# Substitutions in a minibinder against a DUF86 protein

The target was a DUF86 domain-containing protein from Leptolyngbyaceae. Its site was a mostly helical surface with an adjoining loop, and the binder was a 92-residue helical miniprotein.

Target sequence: MPRDLHSLFDIVHSAELVVQYTNGVLEEDFSTDEQLQDATIRRLLVIGEAAGRISEAGRNELSTIDWPKIRGLRNRLVHEYDNISLEIVWAIAQTEMTDLVSKIKPLLPTEDQLSTEE

Starting binder sequence: HRSRHPRTRAEREDDARLLALAEEIIEAQRRGDVDRALDALFAFFGVLKEARERTGGRGAERRRRLLLLAIRLFFATTEEEYQRLLAEIKAQ

In silico complex, binder last:
């Protein structure tokens, strides 16, 4: 797990930002806010990239996360973005980010633990 | 009451397509076939997009619920979740 810490922090940080960005945002409002779309999509791409860097040991330890589905979905969004449904981006933001945070964040050191050097 | 007309033939046909695609997502996941599940998921969203264009945005709340249910179904991992989410989709 220590070798995966940076990638796991990237996932959690970006997922928390997606939740913050899109909390209470209706799909129709999301579809007309280009800045919000760009910010949200960027964070989803960071999550997918970081997920790809997780070691096999890390994936086995976090086996309740469906790593193949996360990677597959990210690859489709990247390769089909001309027809990307902003609806898909919005729906992922609304449903999957909180769950992802809840599964990873408890396993990460806190700021206090990282600062134990005094 | 919402004072809406009953769903049209085209809307009923869209509903049947959505249900078939939801069942395909489940079947693909039972087989561990992520690519097939993704194909069905994107097709599901495609049906909703085409329906939105025909209806001029009517039924936006129902559409939002279906978008969310489809993603939840895609990430579901148990038969209990599959059946619960399928029932929620049918109820829309």
């Amino acid at each position: 797990m220590p070798r995966d810490l940076h990638s796991l922090f990237d996932i959690v940080h970006s997922a928390e930002l997606v939740v913050q960005y899109t909390n209470g945002v209706l799909e129709e409002d999301f579809s007309t806010d280009e800045q919000l779309q760009d910010a949200t999509i960027r964070r989803l791409l960071v999550i997918g990239e970081a997920a790809g860097r997780i070691s096999e040991a890390g994936r086995n330890e976090l086996s309740t996360i469906d790593w193949p589905k996360i990677r597959g979905l990210r690859n489709r969004l990247v390769h089909e973005y001309d027809n990307i449904s902003l609806e898909i981006v919005w729906a992922i933001a609304q449903t999957e980010m909180t769950d992802l945070v809840s599964k990873i964040k408890p396993l990460l050191p806190t700021e206090d633990q990282l600062s134990t050097e005094e | 009451h919402r004072s809406r007309h009953p769903r049209t033939r085209a809307e009923r046909e869209d509903d049947a397509r959505l249900l078939a695609l939801a069942e395909e997502i489940i079947e693909a996941q039972r087989r561990g076939d992520v690519d097939r599940a993704l194909d069905a998921l994107f097709a599901f969203f495609g049906v909703l997009k085409e329906a939105r264009e025909r209806t001029g945005g009517r039924g936006a709340e129902r559409r939002r619920r279906l978008l969310l249910l489809a993603i939840r179904l895609f990430f579901a991992t148990t038969e209990e979740e599959y059946q619960r989410l399928l029932a929620e989709i049918k109820a829309q």

All structures and binding effects described here were computed rather than measured, so however plausible, they remain predictions. Each variant introduced binder substitutions into the running best, initially the starting design.

## The central helical face

The first variant combined Leu38His, Phe45Leu, Ile71Arg and Phe74Glu. Binder Leu38 had rested against target Gly72, Leu73 and Arg76, and binder Phe45 against target Glu87, Ile88 and Ala91. Binder Ile71 had met target Ala91, Ile92 and Glu96, while binder Phe74 had touched target Lys69. Predicted binding was sharply reduced, and the starting design was kept. The variant could not be placed reliably on the target. Polar and charged groups probably disrupted nonpolar packing, although no single substitution could be blamed.

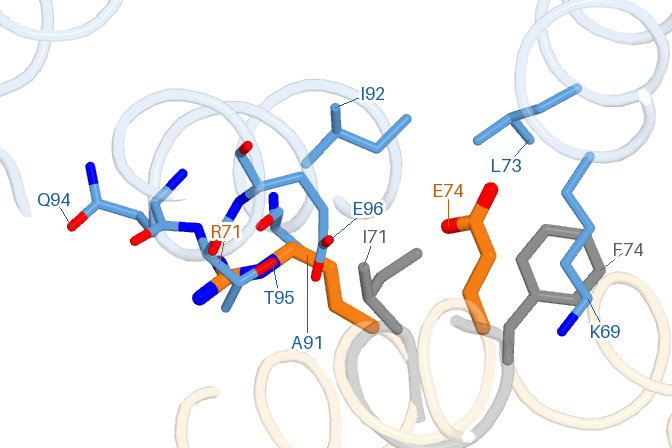
Ile71Arg and Phe74Glu are overlaid on the earlier design's pose near target Lys69, Ala91, Ile92 and Glu96, with old side chains gray, new ones orange and target residues blue. In every panel, a dashed line is a polar contact in that particular model; some don't hold up in repeat predictions, and the text doesn't count them.

Leu38Gln alone replaced the leucine lying against target Gly72, Leu73 and Arg76. This variant was predicted to bind far worse and was dropped. No dependable binding geometry emerged, which suggested that a neutral amide offered little in return for the lost hydrophobic contact.

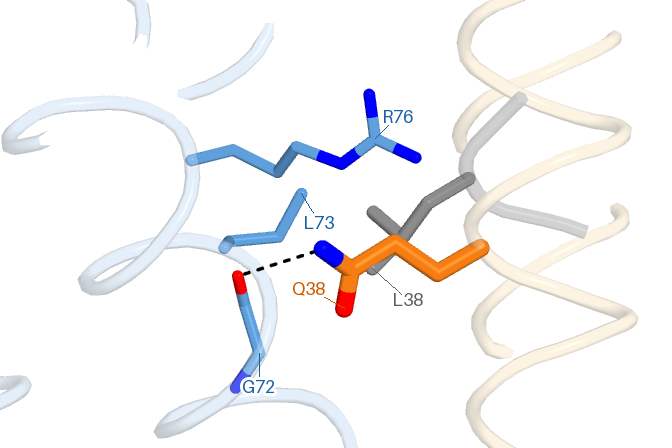
Leu38Gln is shown with target Gly72, Leu73 and Arg76.

Phe42Gln exchanged a ring that had contacted target Leu73, Arg76 and Ile88. The substitution was predicted to diminish binding greatly and was not retained. Glutamine hydrogen-bonded to target Arg76 and still reached Ile88, but no longer met Leu73. The new bond apparently could not replace a large nonpolar surface.

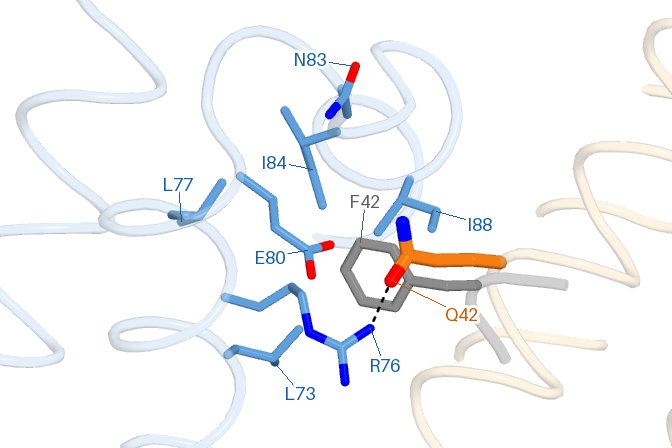
Phe42Gln is shown with target Leu73, Arg76, Ile84 and Ile88.

## Around target Glu87 and Trp90

Lys49His, in the binder's second helix, replaced a lysine that had only grazed target Glu87. Predicted binding was improved, and this variant became the running best. Histidine lay against target Asn83, Ile84 and Glu87 and hydrogen-bonded to the glutamate. Its compact ring probably suited this mixed polar and nonpolar patch better than a flexible lysine chain.

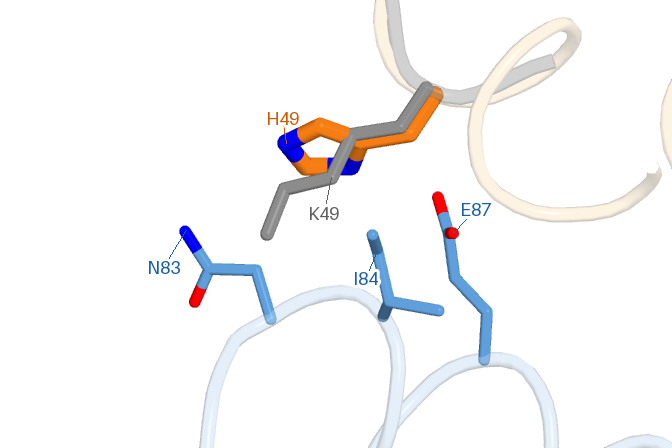
Lys49His is shown with target Asn83, Ile84 and Glu87.

The next variant joined Gln29Ser in the first helix with Leu67Gly, Leu68Tyr and Ile71Val in the third. Binder Gln29 had hydrogen-bonded to target Lys69, and binder Leu67 had touched target Glu27 and Trp90. Binder Leu68 had met target Trp90, Ala91, Gln94 and Thr95, and binder Ile71 had met target Ala91, Ile92 and Glu96. The combination was predicted to boost binding, and all four substitutions joined Lys49His in the running best.

The tyrosine hydrogen-bonded to target Trp90 while keeping its other neighbors. Serine preserved the bond to target Lys69, valine kept the isoleucine's partners, and glycine made almost no contact. Binder Ala37, Leu41 and Phe42 also gained contacts with target Lys69, Ile88 and Ile84, respectively. The new hydrogen bond may have helped, or smaller side chains may have let the helices settle differently, but these contributions were not separated.

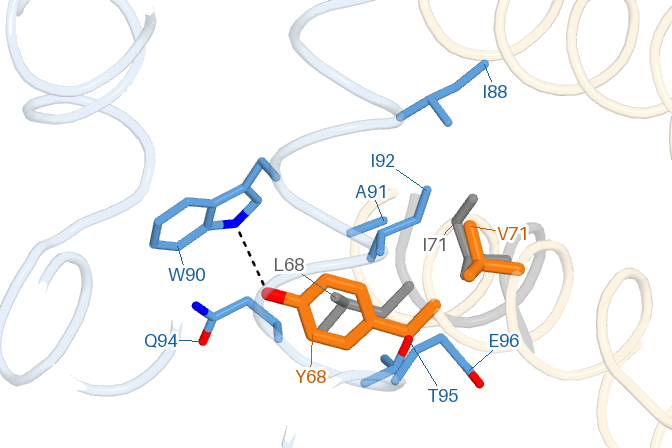
Leu68Tyr and Ile71Val are shown with target Trp90, Ala91, Ile92 and Glu96.

Phe42Met, Arg64Tyr, Tyr68Phe and Phe75Leu came together. Binder Phe42 had spanned target Arg76, Ile84, Ser85 and Ile88, and binder Phe75 had covered target Lys69, Ile70, Ile92 and Glu96. Binder Arg64 had formed a salt bridge with target Glu27, and binder Tyr68 a hydrogen bond with target Trp90. The variant was inferior by the score and was set aside. Both polar links gave way to ring packing, while methionine reached only target Ile88 and leucine only target Glu96. Either kind of loss could have contributed.

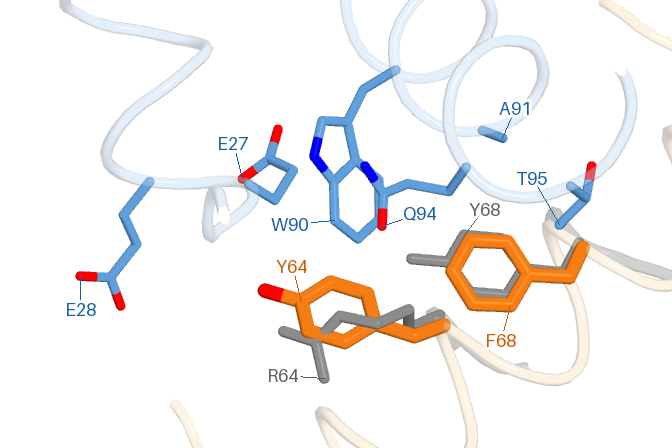
Tyr68Phe and Arg64Tyr are shown with target Glu27, Trp90, Gln94 and Thr95.

## Around target Lys69 and Arg76

Another variant carried Asp35Ala, Phe45Leu, Arg72Tyr and Phe74Leu. Binder Asp35 had paired with target Arg76, and binder Phe45 had covered target Glu87, Ile88 and Ala91. Binder Arg72 and Phe74 had touched target Thr95 and Lys69, respectively. Predicted binding was greatly reduced, so the running best stood. The salt bridge from binder position 35 disappeared and binder Leu45 reached only target Ile88, whereas the other two positions kept their partners. Thinner contact along the binder's second helix was a plausible cause.

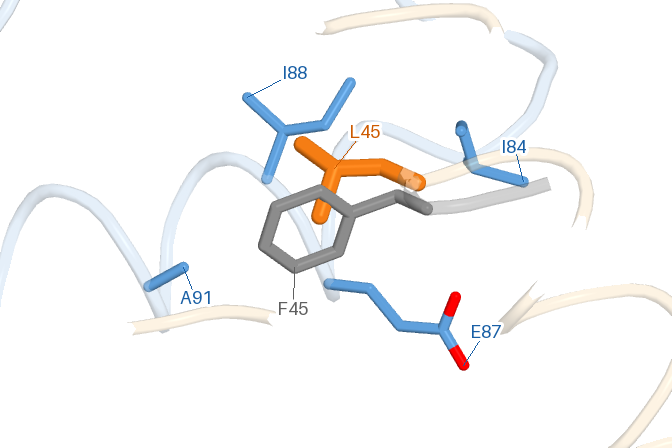
Phe45Leu is shown with target Ile84, Glu87, Ile88 and Ala91.

Phe75Tyr added a hydroxyl to the ring facing target Lys69, Ile70, Ile92 and Glu96. Predicted binding was essentially unchanged, and phenylalanine was kept. Tyrosine met the same residues, suggesting that the shared ring supplied the useful contact.

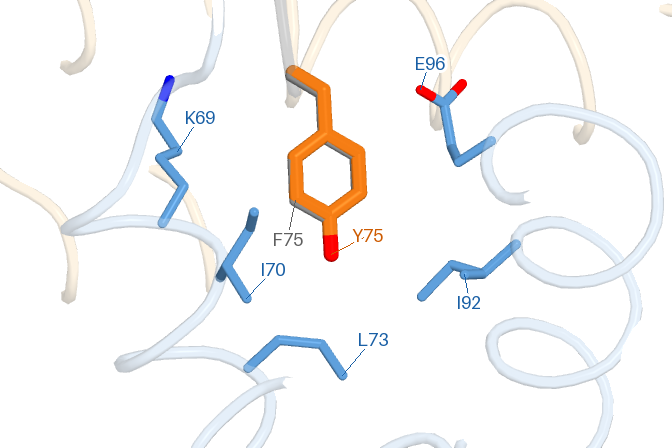
Phe75Tyr is shown with target Lys69, Ile70, Ile92 and Glu96.

Phe42Tyr altered the ring spanning target Arg76, Ile84, Ser85 and Ile88. The variant was about level with the running best by the score and did not replace it. Tyrosine kept those contacts and hydrogen-bonded to target Ser85, a gain perhaps offset by the cost of removing water from the hydroxyl.

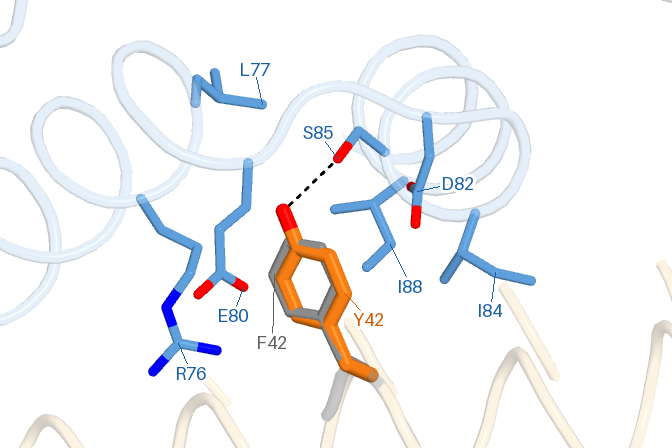
Phe42Tyr is shown with target Arg76, Ile84, Ser85 and Ile88.

Phe74Tyr changed a residue that had leaned on target Lys69 and held it through a backbone hydrogen bond. It was predicted to leave binding about the same and was not adopted. Both interactions persisted, and an added hydrogen bond to the backbone of target Lys69 brought no evident benefit.

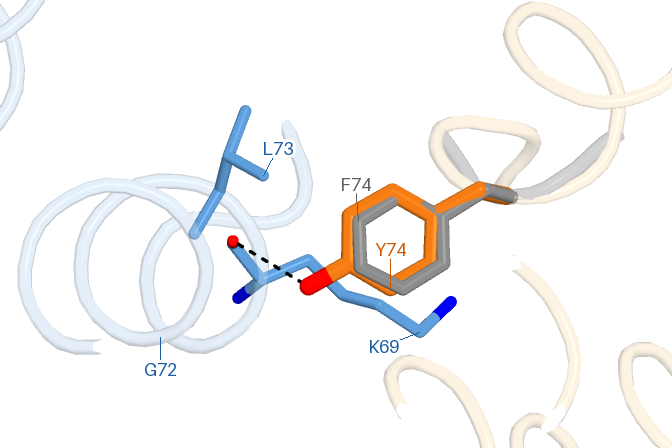
Phe74Tyr is shown with target Lys69, Gly72 and Leu73.

Ala16Val, Leu38Ile, Phe42Met and Arg62Lys were combined next. Binder Ala16 and Arg62 had made no lasting target contact, while binder Leu38 and Phe42 had both met target Arg76 and nearby nonpolar residues. The variant was predicted to bind about as well, leaving the running best in place. Isoleucine retained target Gly72, Leu73 and Arg76, methionine touched only the arginine, and the other two positions stayed off the interface. Nonpolar replacements thus seemed tolerable, although the contacts did not explain why methionine's smaller footprint cost so little.

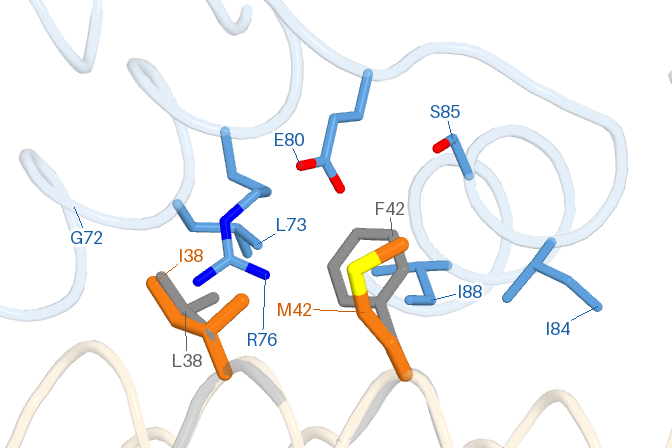
Phe42Met and Leu38Ile are shown with target Gly72, Leu73, Arg76 and Ile88.

Leu38Met placed an unbranched chain where leucine had met target Gly72, Leu73 and Arg76. Predicted binding was effectively unchanged, and leucine remained. Methionine reached the same residues, consistent with a patch that accepted several hydrophobic shapes.

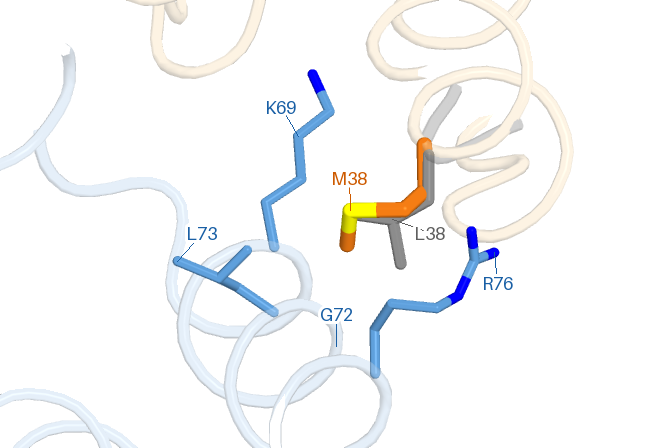
Leu38Met is shown with target Lys69, Gly72, Leu73 and Arg76.

Asp35Glu, Asp39Arg, Phe42Tyr and Phe45Ile all lay in the second helix. Both aspartates had formed salt bridges with target Arg76, and both rings had touched target Ile88 and its neighbors. By the score this variant was comparable to the running best, which was retained. Both salt bridges vanished, tyrosine bonded to target Ser85, and isoleucine met target Ile84, Glu87 and Ile88. Either the bridges mattered little or the new contacts compensated.

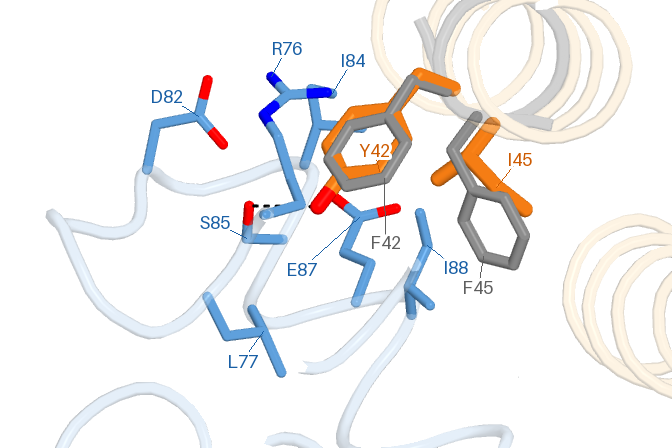
Phe42Tyr and Phe45Ile are shown with target Arg76, Ile84, Ser85, Glu87 and Ile88.

## The charged residues bordering the site

A further variant comprised Ser29Asp, Leu38Asp, Phe74Trp and Thr77Val. Binder Ser29 and Phe74 had engaged target Lys69, and binder Leu38 had covered target Gly72, Leu73 and Arg76. Thr77, in a binder loop, had touched target Thr64 and Asp66. The variant was predicted to bind worse and was discarded.

Tryptophan and valine kept the earlier contacts. Binder Asp29 formed a salt bridge with target Lys69 but sat near the like charge of target Asp66. Binder Asp38 left target Gly72 and Leu73 and paired with target Arg76, which lost its bridge to binder Asp39. Repulsion and lost nonpolar packing may have outweighed the new ion pairs.

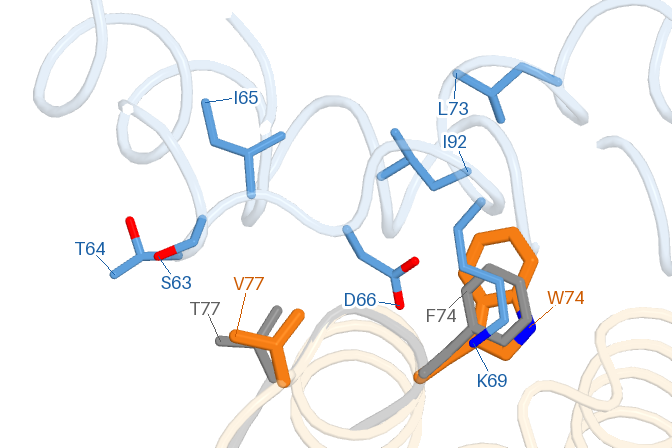
Thr77Val and Phe74Trp are shown with target Thr64, Asp66 and Lys69.

Ala37Leu, Arg64His, Tyr68Leu and Phe74Leu followed. Binder Ala37 and Phe74 had touched target Lys69, while binder Arg64 and Tyr68 had made polar links to target Glu27 and Trp90, respectively. Together the substitutions were predicted to diminish binding, and none was kept. Histidine made a hydrogen bond in place of the salt bridge, and the bond to target Trp90 disappeared. Binder Leu74 kept only its backbone bond, and binder Phe75 lost target Ile70 and Ile92. Several losses along the third helix probably added up.

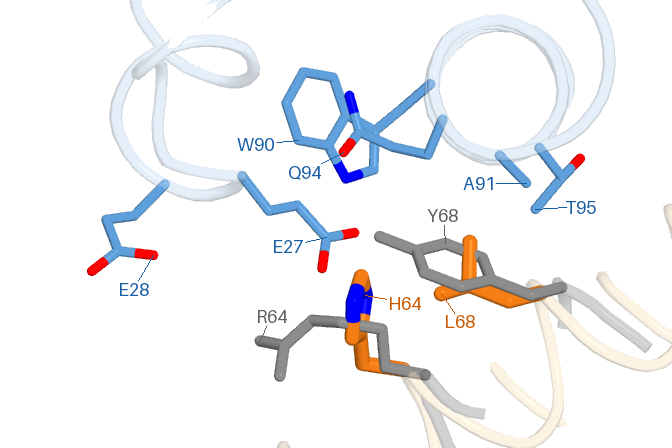
Tyr68Leu and Arg64His are shown with target Glu27, Trp90, Ala91 and Gln94.

Asp35Ser replaced one of the aspartates paired with target Arg76. Predicted binding was about unchanged, and aspartate stayed. Serine scarcely reached the arginine, suggesting that this salt bridge was dispensable.

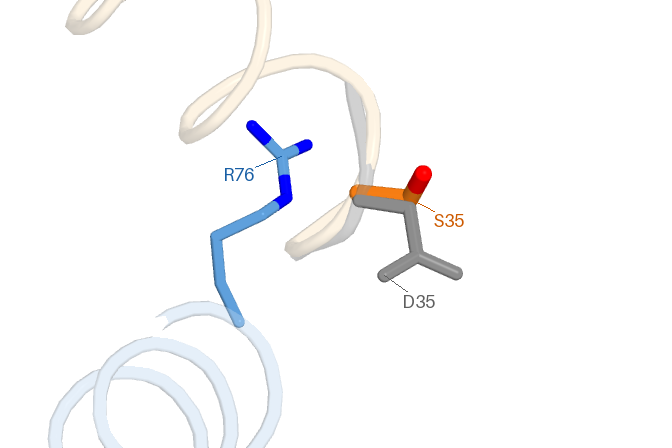
Asp35Ser is shown with target Arg76.

## The whole interface

The best design carried Gln29Ser, Lys49His, Leu67Gly, Leu68Tyr and Ile71Val. It was predicted to bind far better than the starting design, and its interface was modelled with confidence.

Final binder sequence: HRSRHPRTRAEREDDARLLALAEEIIEASRRGDVDRALDALFAFFGVLHEARERTGGRGAERRRRLGYLAVRLFFATTEEEYQRLLAEIKAQ

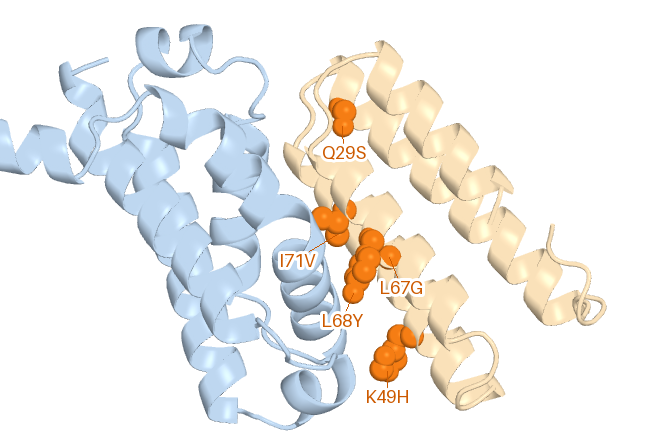
The final complex is shown with the target pale blue, the binder pale orange and side chains that differ from the start as orange spheres.

The predictions favored a nonpolar binder face over target Leu73, Ile84, Ile88, Ala91 and Ile92. Binder position 38 accepted leucine, isoleucine or methionine, and position 42 accepted phenylalanine, tyrosine or, in one combination, methionine. Binder Phe45 and Val71 extended this face, with isoleucine tolerated at 45 in one combination. Phenylalanine and tyrosine served about equally at binder positions 74 and 75, beside target Lys69.

At the edges, the clearest predicted gain from a single substitution was binder His49 against target Ile84 and Glu87. The predictions also favored keeping binder Tyr68 bonded to target Trp90 and binder Arg64 paired with target Glu27, although that evidence came only from combined substitutions. They argued strongly against glutamine at binder position 38 or 42 and, less directly, against charges within the nonpolar face or leucine in place of its aromatic rings. Extra hydrogen bonds from binder positions 42 and 74 brought no predicted advantage.